The target here is the Invasion associated locus B (IalB) protein from Pleomorphomonadaceae, and the sequence used may be only one domain of it. Its first residues resemble a secretion signal, which a mature protein may lack.

Target sequence: MNGRTLATALILLVGAATTATAQTPTLLEQQGDWAAYGYTAGGGKVCYIISQPKASEPKGVNRDPIYMFVTNRPKEGVNHEISVITGYPYKEGSKTTIKIGSDTFVLFTKEDGAWVENAAEEARMITSMRAGADMVVSGTSRRGTVTTDTYSLKGVTAALKRIDTECR

The site has two faces. One is the target's N-terminal helix, a mostly greasy surface that includes Leu6, Leu10, Leu13 and Val14. The other is a set of strands bearing Tyr37, Tyr39, Tyr48, Ile50, Tyr67, Phe69, Ile85 and Trp115. Charged residues are scattered around them: Arg73, Glu76, Glu81 and Lys110 on one side, Asp64, Glu111 and Asp112 on the other.

The binder is a 73-residue minibinder made of two helices. Helix 1 lies mainly against the target's helix and the loop around Asp64, while helix 2 crosses the strands and also reaches the target's helix near its end.

Starting binder: EEEERREELLRKLEKMFAQFLKMLRKMEKEMEKMKKKNGEDSERLRERLAKLFAVIQIMIQRMLPMAEELQRQ

Folding the sequences together gives this model.
């Protein structure tokens, strides 16, 4: 397959996808290793910040894309909702552990996602993220493999400020 | 140097496109689950779909300039 054929096919496919949606996320701001986005869906404004790990272990495994989000949905009363997409289905009943400095947070899992269990722990984690430099996310796959994903927290405070302003 | 830069850009685009296709399949699977769910399970599933949609759109926004750059020859 040559490069021109691939590029042409991608442009046609992507062009069709973009014309089918009126709610494409708009980049608000890139702050360090965190990007802030906004869009309108279901009659309300939604903002989030997003990052990917800077390092993941074990290496050489087949994983889907890995992301972490912090989301504001003011119309639905959602503020600073933390979610992880881990890139594999979690072992059923397992928990995800997040360490930021000396702080530890435990997230419940479902399929390939992880969330903080209650608002108080979510607020504590946001405070810890603002104060920390790195964040280590550990999870267990359906096959029993333990993964460790390290995120940079550089820029997270500024990115949070942007979505707190935009989606109030 | 220009040729090496274009080859690297192509490799990066191919990798991103493969990841993009994986995310589309993942979105399709989540939509199938949505057809079967009601109530509170449906609300969590809808949130996952919104996040998948957002990631897919970000990937499109990143790939388009790369594809256009490669096609300008």
């Amino acid at each position: 397959m040559n490069g021109r054929t691939l590029a042409t096919a991608l442009i046609l496919l992507v062009g069709a996808a973009t014309t089918a949606t009126a709610q494409t996320p708009t980049l608000l701001e890139q702050q360090g290793d965190w990007a802030a986005y906004g869009y309108t869906a279901g009659g309300g404004k939604v903002c989030y910040i997003i990052s990917q790990p800077k390092a993941s272990e074990p290496k050489g495994v087949n994983r889907d894309p890995i992301y972490m989000f912090v989301t504001n949905r003011p119309k639905e009363g959602v503020n600073h909702e933390i979610s992880v997409i881990t890139g594999y289905p979690y072992k059923e009943g397992s928990k995800t552990t997040i360490k930021i400095g000396s702080d530890t947070f435990v997230l419940f899992t479902k399929e390939d996602g992880a969330w903080v269990e209650n608002a108080a722990e979510e607020a504590r984690m946001i405070t810890s993220m603002r104060a920390g430099a790195d964040m280590v996310v550990s999870g267990t796959s359906r096959r029993g493999t333990v993964t460790t994903d390290t995120y940079s927290l550089k820029g997270v405070t500024a990115a949070l400020k942007r979505i707190d302003t935009e989606c109030r | 140097e220009e040729e090496e830069r274009r080859e690297e850009l192509l490799r990066k685009l191919e990798k991103m496109f493969a990841q993009f296709l994986k995310m589309l399949r993942k979105m399709e699977k989540e939509m199938e689950k949505m057809k079967k769910k009601n109530g509170e399970d449906s609300e969590r599933l809808r949130e996952r779909l919104a996040k998948l949609f957002a990631v897919i759109q970000i990937m499109i926004q990143r790939m388009l300039p790369m594809a256009e750059e490669l096609q300008r020859q």

Every structure and every binding outcome described here is computed, not measured. The starting design is the first reference, and a design that ranks better takes its place.

What happens when helix 2 gets more hydrophobic bulk at two positions, with p.Arg44Phe/p.Val55Ile? The pair ranks better in the calculation and becomes the new reference. Arg44 only grazes the target's Phe108 and Trp115, whereas Phe44 settles against Lys110 and Trp115. Val55 already sits on the target's Tyr67 and Phe69, and Ile55 keeps both while adding Ile85. Extra apolar surface probably suits this part of the strands, though the two mutations are not separated.

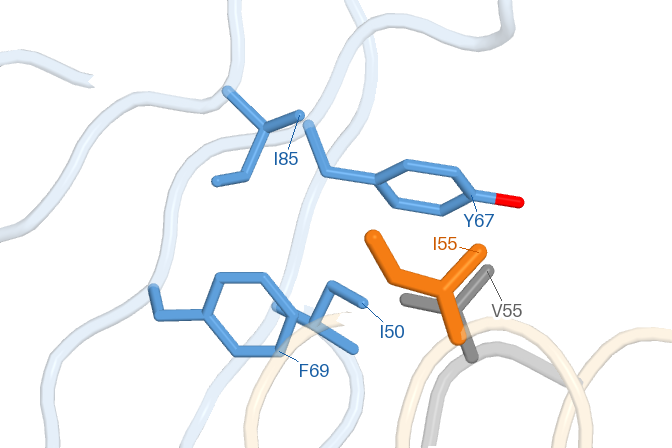
Close-up of p.Val55Ile, with the old side chain in gray, the new one in orange and the target's Ile50, Tyr67, Phe69 and Ile85 in blue. Throughout, dashed lines are the polar contacts of just the one model drawn; the discussion ignores those that don't recur across predictions.

Can both helices be altered at once, with p.Leu13Met/p.Phe20Met/p.Lys51Ile/p.Ile55Asn? This design is expected to be a far weaker binder, and the reference stays. In the reference, Leu13 packs against the target's Leu6 and Leu10, Phe20 lies near Leu13, and Lys51 bonds to Thr71 and pairs with Glu81. Ile55 fills the patch of Tyr67, Phe69 and Ile85. The variant's modelled pose is too uncertain to show what replaces these contacts. Polar Asn55 is likely a poor match for that greasy patch, but four mutations share the result.

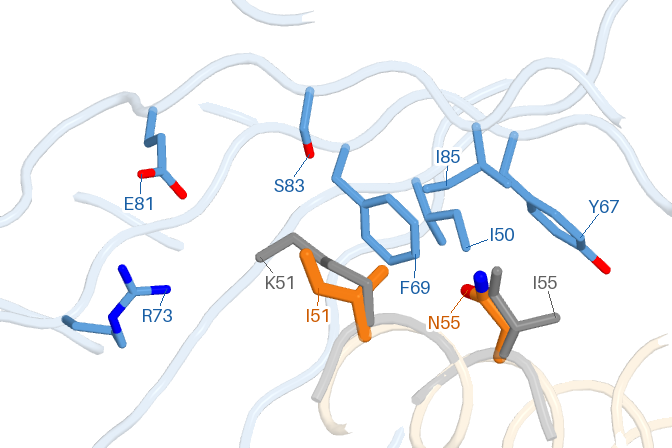
Close-up of p.Lys51Ile and p.Ile55Asn, laid onto the earlier design's pose, with the target's Ile50, Tyr67, Phe69, Arg73, Glu81, Ser83 and Ile85.

How much do the charges near the target's acidic residues matter? One design carries p.Lys22Glu/p.Arg48Ala/p.Leu70Phe/p.Gln73Arg. It is strongly disfavored by the calculation, so the reference is unchanged. Lys22 had a hydrogen bond to the target's Asn62 and a salt bridge to Asp64, and Arg48 paired with Glu111 and Asp112. Leu70 merely skimmed Ala7, while the backbone of Gln73 bonded to Arg4. The new arrangement can't be read with confidence, but Glu22 would put a negative charge where a positive one had faced Asp64, a plausible part of the loss.

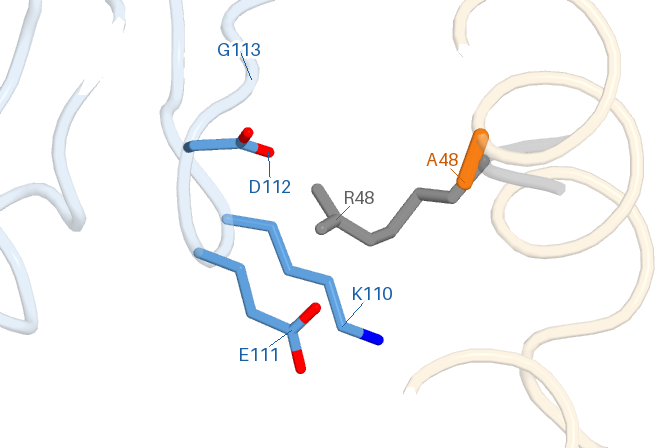
Close-up of p.Arg48Ala beside the target's Lys110, Glu111, Asp112 and Gly113.

What if polarity and size are redistributed, with p.Leu10Glu/p.Leu52Tyr/p.Ile58Ala? This design ranks far better and is the new reference. Glu10 still rests on the target's Gly3. Leu52 had no lasting partner, but Tyr52 packs against Ile85 and Asp112 and hydrogen-bonds to Asp112. Ala58 keeps Ile50 and gives up Tyr37. Nearby, Lys51 gains Ile85, while Phe17 loses Leu13 and Lys33 its salt bridge to Glu111. Tyr52 brings the clearest new contacts, probably because it is both aromatic and polar, yet the gain belongs to the trio.

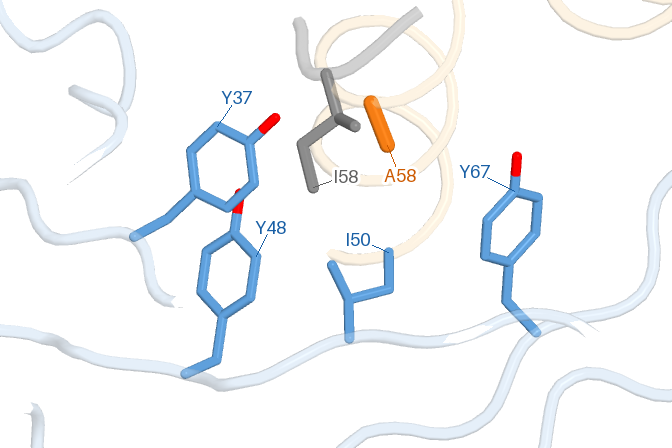
Close-up of p.Ile58Ala with the target's Tyr37, Tyr48, Ile50 and Tyr67.

Does an added acid opposite the target's Arg73 help? The mutations are p.Ala50Glu/p.Pro65Lys. The calculation puts this design about level with the reference, which is kept. Ala50 just brushes the target's Tyr39, while Glu50 forms a salt bridge with Arg73, as opposite charges would suggest. Position 65 has no steady contact before or after. Elsewhere, Arg6 now packs on the target's Arg4 and Glu14 hydrogen-bonds to the backbone of Gly3. The contacts don't explain why these additions bring no predicted gain.

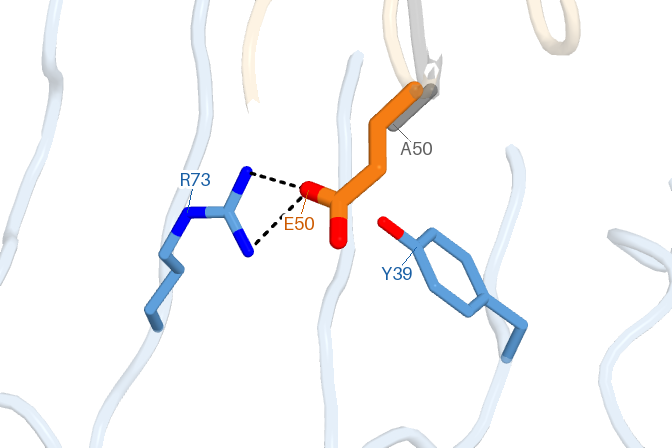
Close-up of p.Ala50Glu with the target's Tyr39 and Arg73.

Are the two aromatic side chains on helix 2 replaceable by amides? The design combines p.Leu13Met/p.Phe44Gln/p.Tyr52Asn. It ranks far worse, leaving the reference in place. Before the change, Phe44 packs on the target's Lys110 and Trp115, Tyr52 holds Ile85 and Asp112, and Leu13 makes light contact with Gly3, Leu6, Ala7 and Leu10. No reliable modelled pose shows what the new side chains do. Losing two aromatic surfaces at once is a likely cost, although Met13 can't be excluded as a contributor.

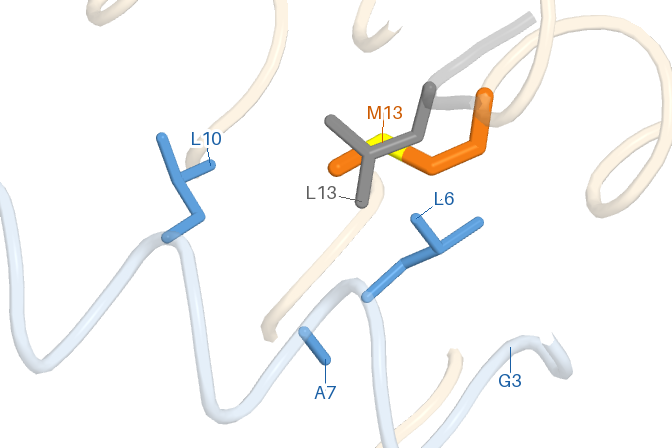
Close-up of p.Leu13Met with the target's Gly3, Leu6, Ala7 and Leu10.

Would gentler substitutions be tolerated, such as p.Phe17Met/p.Glu47Gln/p.Ile55Val? The calculation disfavors them heavily, and the reference holds. Phe17 packs on the target's Leu6, Glu47 has a salt bridge to Arg73 despite lying near Glu76, and Ile55 covers Tyr67, Phe69 and Ile85. The variant's placement is unsure. Neutral Gln47 cannot keep a salt bridge, which may hurt. Val55 was present in the starting design, so it is not unworkable in every context.

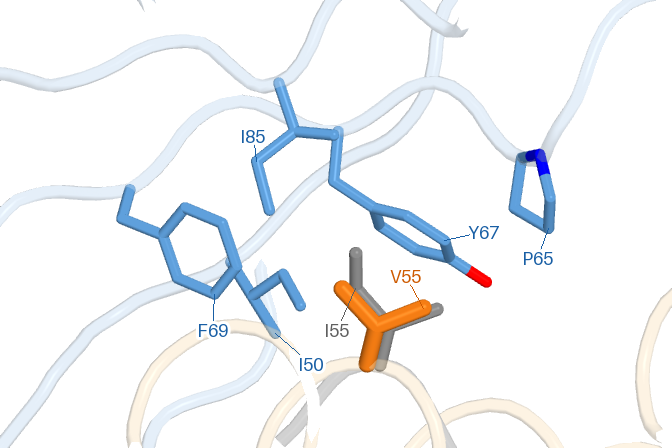
Close-up of p.Ile55Val with the target's Ile50, Pro65, Tyr67, Phe69 and Ile85.

Can the face of helix 1 that meets the target's helix take charge and extra bulk? Here the change is p.Glu10Arg/p.Leu13Arg/p.Phe17Trp/p.Ile55Gly. This design is expected to be a much weaker binder and does not replace the reference. Glu10 had packed on the target's Gly3, Leu13 had touched its helix lightly, Phe17 had covered Leu6, and Ile55 had filled the strand patch. Again the model gives no dependable view of the new contacts. A charged Arg13 facing mainly apolar residues and a Gly55 with no side chain to fill its patch are both plausible problems.

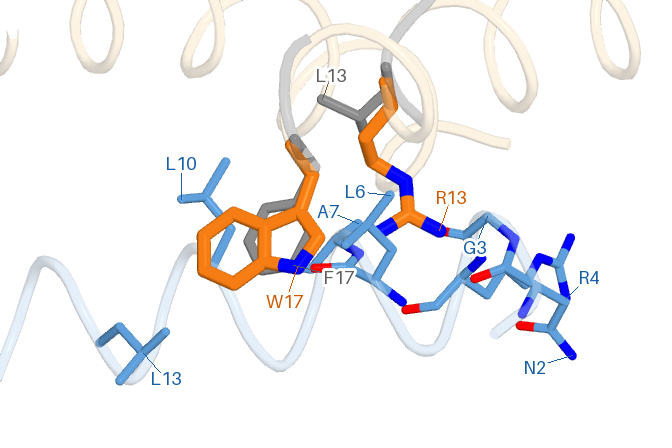
Close-up of p.Phe17Trp and p.Leu13Arg, laid onto the earlier design's pose, with the target's Asn2, Gly3, Arg4, Leu6, Ala7, Leu10 and Leu13.

Do large aromatics improve positions that make only modest contact? The test is p.Leu13Met/p.Glu14Trp/p.Gln19Tyr/p.Ala50Trp. It ranks far worse than the reference, which remains. Glu14 had packed on the target's Leu6 and Gln19 on Pro65, while Leu13 and Ala50 made only light contacts, Ala50 with Tyr39. Where the new rings would go is not confidently predicted. Three much larger side chains may simply be hard to accommodate together, and no single one can be blamed.

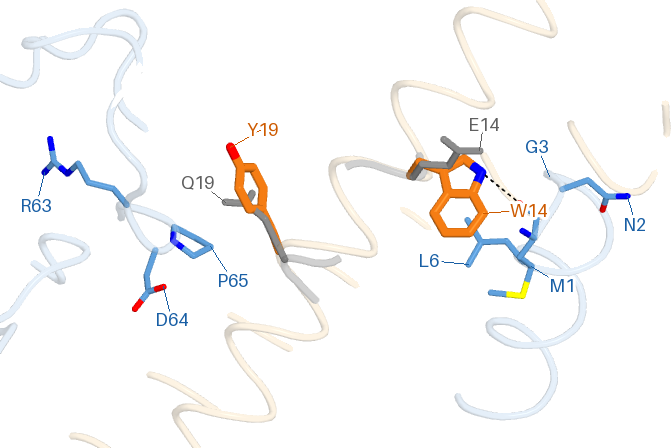
Close-up of p.Glu14Trp and p.Gln19Tyr with the target's Met1, Asn2, Gly3, Leu6, Arg63, Asp64 and Pro65.

What if the charges facing the target's Arg73 and Glu76 are rearranged, with p.Glu47Arg/p.Ala50Glu/p.Gln61Asp? This design is favored by the calculation and becomes the reference. Glu47 had paired with Arg73 while sitting near the like-charged Glu76. Arg47 instead pairs with Glu76, and Glu50 takes over the salt bridge to Arg73. Asp61 trades packing on Tyr37 for a hydrogen bond to it, and Gln19 gains one to the backbone of Arg63. The better charge match is a likely benefit. Since Glu50 made little difference alongside Lys65, it may not be enough by itself.

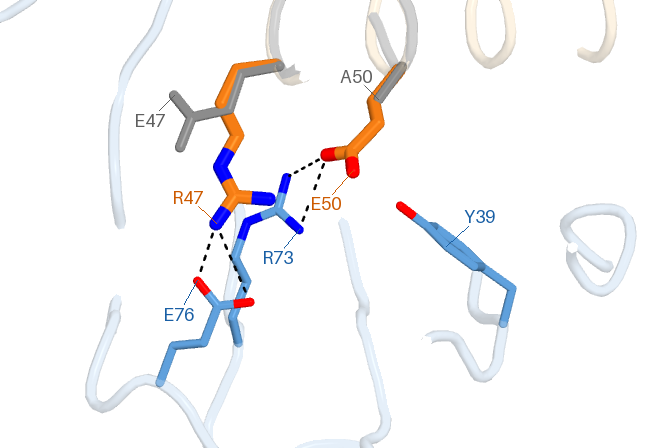
Close-up of p.Glu47Arg and p.Ala50Glu with the target's Tyr39, Arg73 and Glu76.

Is there room for larger side chains along the later part of helix 2? The mutations are p.Met59Phe/p.Asp61Lys/p.Ala67Ile. Together they are predicted to bind far more weakly, so the reference stands. Met59 had packed on the target's Pro65, Asp61 had hydrogen-bonded to Tyr37, and Ala67 had rested on Ala7. The variant has no trustworthy pose to compare. The reversal of charge at position 61 may contribute, but the cause isn't isolated.

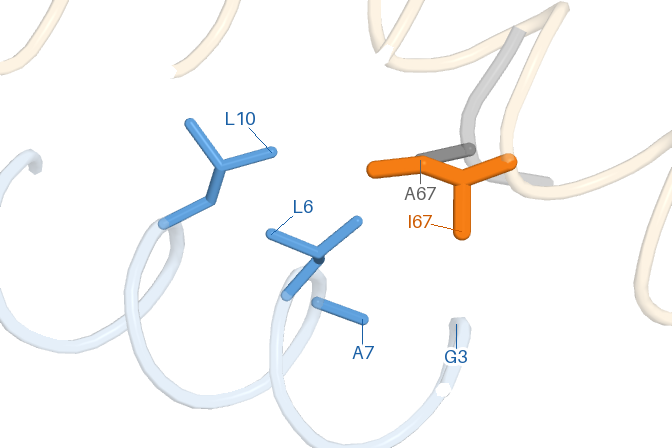
Close-up of p.Ala67Ile with the target's Gly3, Leu6, Ala7 and Leu10.

Does covering more of the strand surface pay off? One design tries p.Glu50Asn/p.Ala54Phe/p.Ala58Gln/p.Gln71Tyr. It ranks far worse, and the reference is retained. Phe54 keeps the target's Tyr48 and Phe69 and adds Tyr39, and Gln58 packs on Tyr37, Ile50 and Tyr67, which Ala58 touched little or not at all. But Asn50 loses the salt bridge to Arg73, Arg47 loses Glu76, and Tyr71 gives up a hydrogen bond to Thr8 and packing on Ile11. The lost charge pairs may outweigh the added surface.

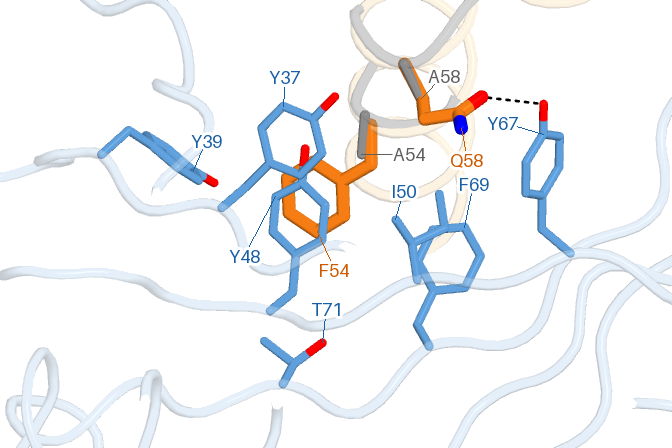
Close-up of p.Ala54Phe and p.Ala58Gln with the target's Tyr37, Tyr39, Tyr48, Ile50, Tyr67, Phe69 and Thr71.

Can polar, uncharged groups do the work of charged and aromatic ones? The change is p.Glu10Ser/p.Glu14Asn/p.Lys22Tyr/p.Phe44Gln. The design is expected to be a far weaker binder, leaving the reference as it was. Ser10 and Asn14 gain hydrogen bonds to the backbone of the target's Gly3 and Met1. Tyr22 still bonds to Asp64, but the salt bridge and the bonds to Asn62 and the Arg63 backbone are gone. Gln44 bonds to Lys110 and no longer packs on Trp115. New hydrogen bonds probably don't repay the lost charge pairing and aromatic packing.

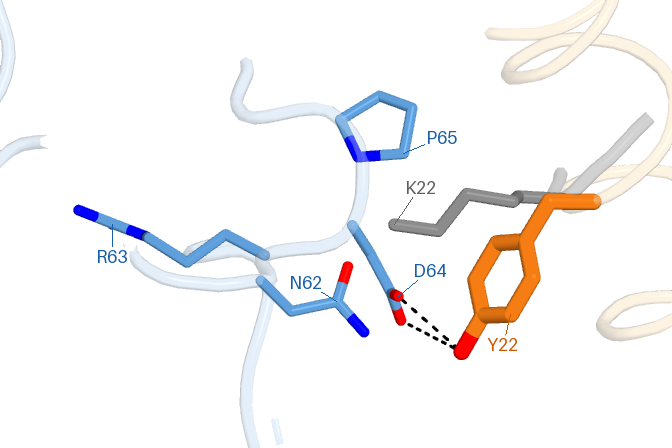
Close-up of p.Lys22Tyr with the target's Asn62, Arg63, Asp64 and Pro65.

What follows if helix 1 loses two lysines, in p.Phe20Leu/p.Lys22Phe/p.Lys26Gly/p.Phe53Gln? This one ranks worse, though not by the widest margins seen so far, and the reference is kept. Leu20 still packs on the target's Leu13. Phe22 and Gly26 have no steady contact, so the salt bridges to Asp64 and Asp112 vanish. Gln53 only skims the loop where Phe53 packed on Thr24 and Pro25. Lost charge pairing with the acidic residues is a reasonable suspect, alongside the lost aromatic ring.

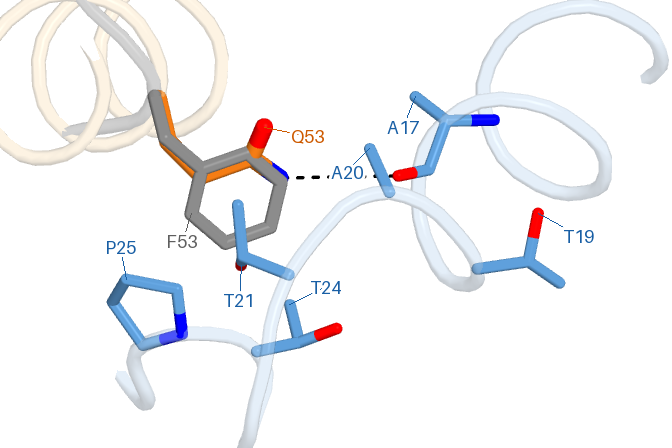
Close-up of p.Phe53Gln with the target's Ala17, Thr19, Ala20, Thr21, Thr24 and Pro25.

Can contacts be kept while charges change, with p.Lys26Glu/p.Lys51His/p.Asp61Asn/p.Gln71Glu? The calculation disfavors this design by a large margin, and the reference stays. Many contacts do survive: His51 still packs on the target's Phe69 and Ile85, adding Trp115 and a hydrogen bond to Ser83. Asn61 keeps its bond to Tyr37, and Glu71 its bond to Thr8. However, Glu26 now sits near Asp64 with the same charge, and Tyr52 loses its packing on Ile85 and Asp112. The repulsion at position 26 is a likely penalty, but not an isolated one.

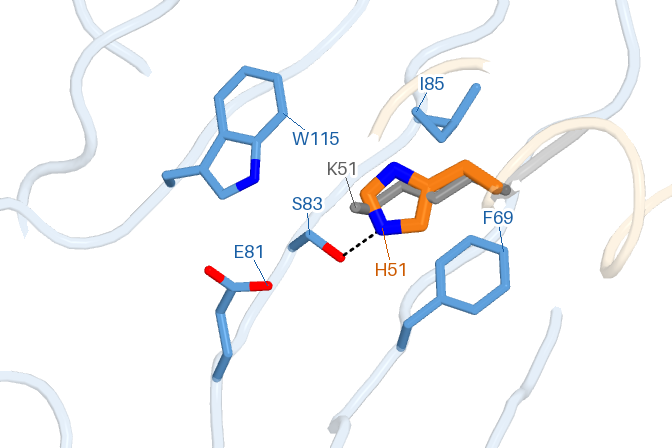
Close-up of p.Lys51His with the target's Phe69, Glu81, Ser83, Ile85 and Trp115.

What does a broader revision of helix 2 do, with p.Arg48Met/p.Ala54Gly/p.Gln57Lys/p.Leu64Lys? It ranks better and becomes the reference. Met48 leaves the target's Glu111 and Asp112 to pack on Ile85 and Trp115. Lys57 keeps Thr24, adds Pro25 and Tyr37, and hydrogen-bonds to the backbone of Pro25. Gly54 only grazes Tyr48 and Ile50, and Lys64 drops its contact with Ile11. Lys51 also regains its salt bridge to Glu81. Met48 probably suits its apolar neighbors, but the four changes share the credit.

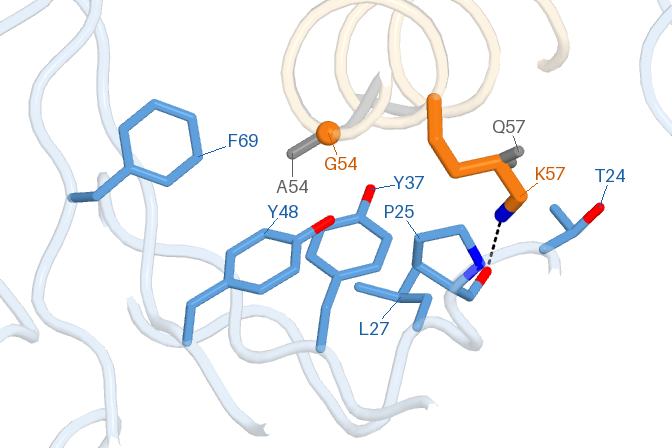
Close-up of p.Gln57Lys and p.Ala54Gly with the target's Thr24, Pro25, Leu27, Tyr37, Tyr48 and Phe69.

Can neighboring charges on helix 2 be flipped, with p.Asp61Arg/p.Arg62Glu? This design is predicted to bind far more weakly, and the reference is unchanged. Asp61 had packed on and hydrogen-bonded to the target's Tyr37, and Arg62 had bonded to Gln52. Their replacements make only passing contact. Lys57 also loses Thr24 and Tyr37, and Phe44 loses Glu111. The two missing hydrogen bonds are a plausible reason.

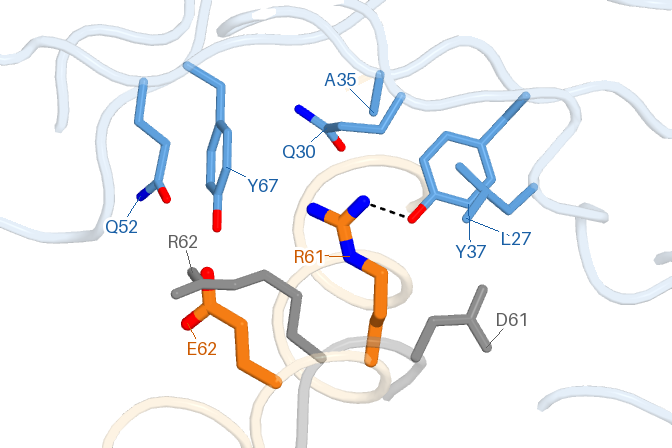
Close-up of p.Asp61Arg and p.Arg62Glu with the target's Leu27, Gln30, Ala35, Tyr37, Gln52 and Tyr67.

How sensitive are the quieter positions, tested by p.Glu2Ser/p.Ala18Asn/p.Ala67Ile? The calculation sees practically no difference, so the reference is kept. Positions 2 and 18 have no steady contact with the target in either version. Ile67 exchanges Ala7 for Leu10 and Ile11, one apolar contact for others, which may be why little changes.

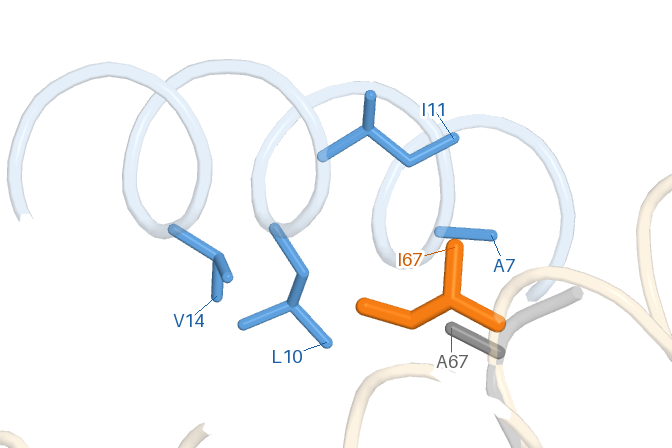
Close-up of p.Ala67Ile with the target's Ala7, Leu10, Ile11 and Val14.

The best design overall is therefore the one that introduced Met48, Gly54, Lys57 and Lys64, on top of the earlier changes that were carried forward. It ranks far better than the starting design, and its interface is confidently predicted.

Final binder: EEEERREELERKLEKMFAQFLKMLRKMEKEMEKMKKKNGEDSEFLRRMLEKYFGIIKAMIDRMKPMAEELQRQ

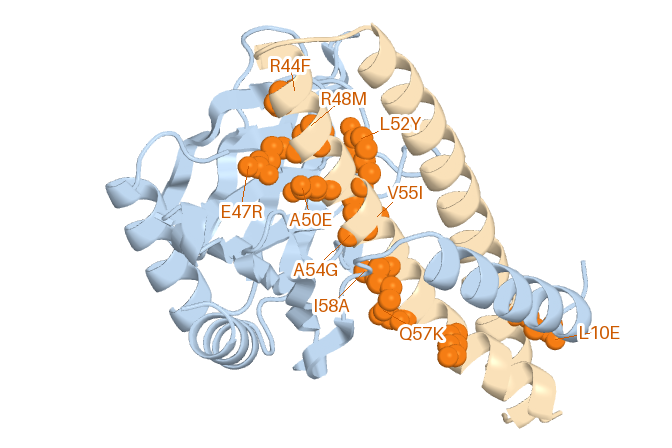
The whole final complex, with the target in pale blue, the binder in pale orange and the side chains that differ from the start as orange spheres.

What does this target want from a binder? On helix 2, the predictions favor apolar or aromatic side chains against the strands: Phe44 by Trp115, Met48 by Ile85 and Trp115, and Ile55 over Tyr67, Phe69 and Ile85. Tyr52 adds a polar group that reaches Asp112. Gln at 44, Asn at 52, and Asn or Gly at 55 all appear in designs that rank far worse, though always in company.

Charge should be matched to the target residue it faces. Lys22 and Lys26 suit the acidic loop residues, and Glu at either position appears only in far weaker predicted binders. Arg47 with Glu50 answers Glu76 and Arg73, and Lys51 can pair with Glu81. Asp61 is worth keeping: Lys, Asn and Arg there all come in much poorer groups, even though Asn retains the bond to Tyr37, so that contact alone doesn't explain the preference.

On helix 1, Leu13, Phe17 and Phe20 offer apolar surface to the target's helix. Met or Arg at 13 appears only in far worse combinations, but none tests that position alone. Small residues at 54 and 58 sit well in the best design, and larger ones there gained contacts without a better predicted outcome. Positions 2, 18 and 67 look more forgiving, since changing all three together mattered little. Above all, the predictions favor matched chemistry over a longer tally of contacts.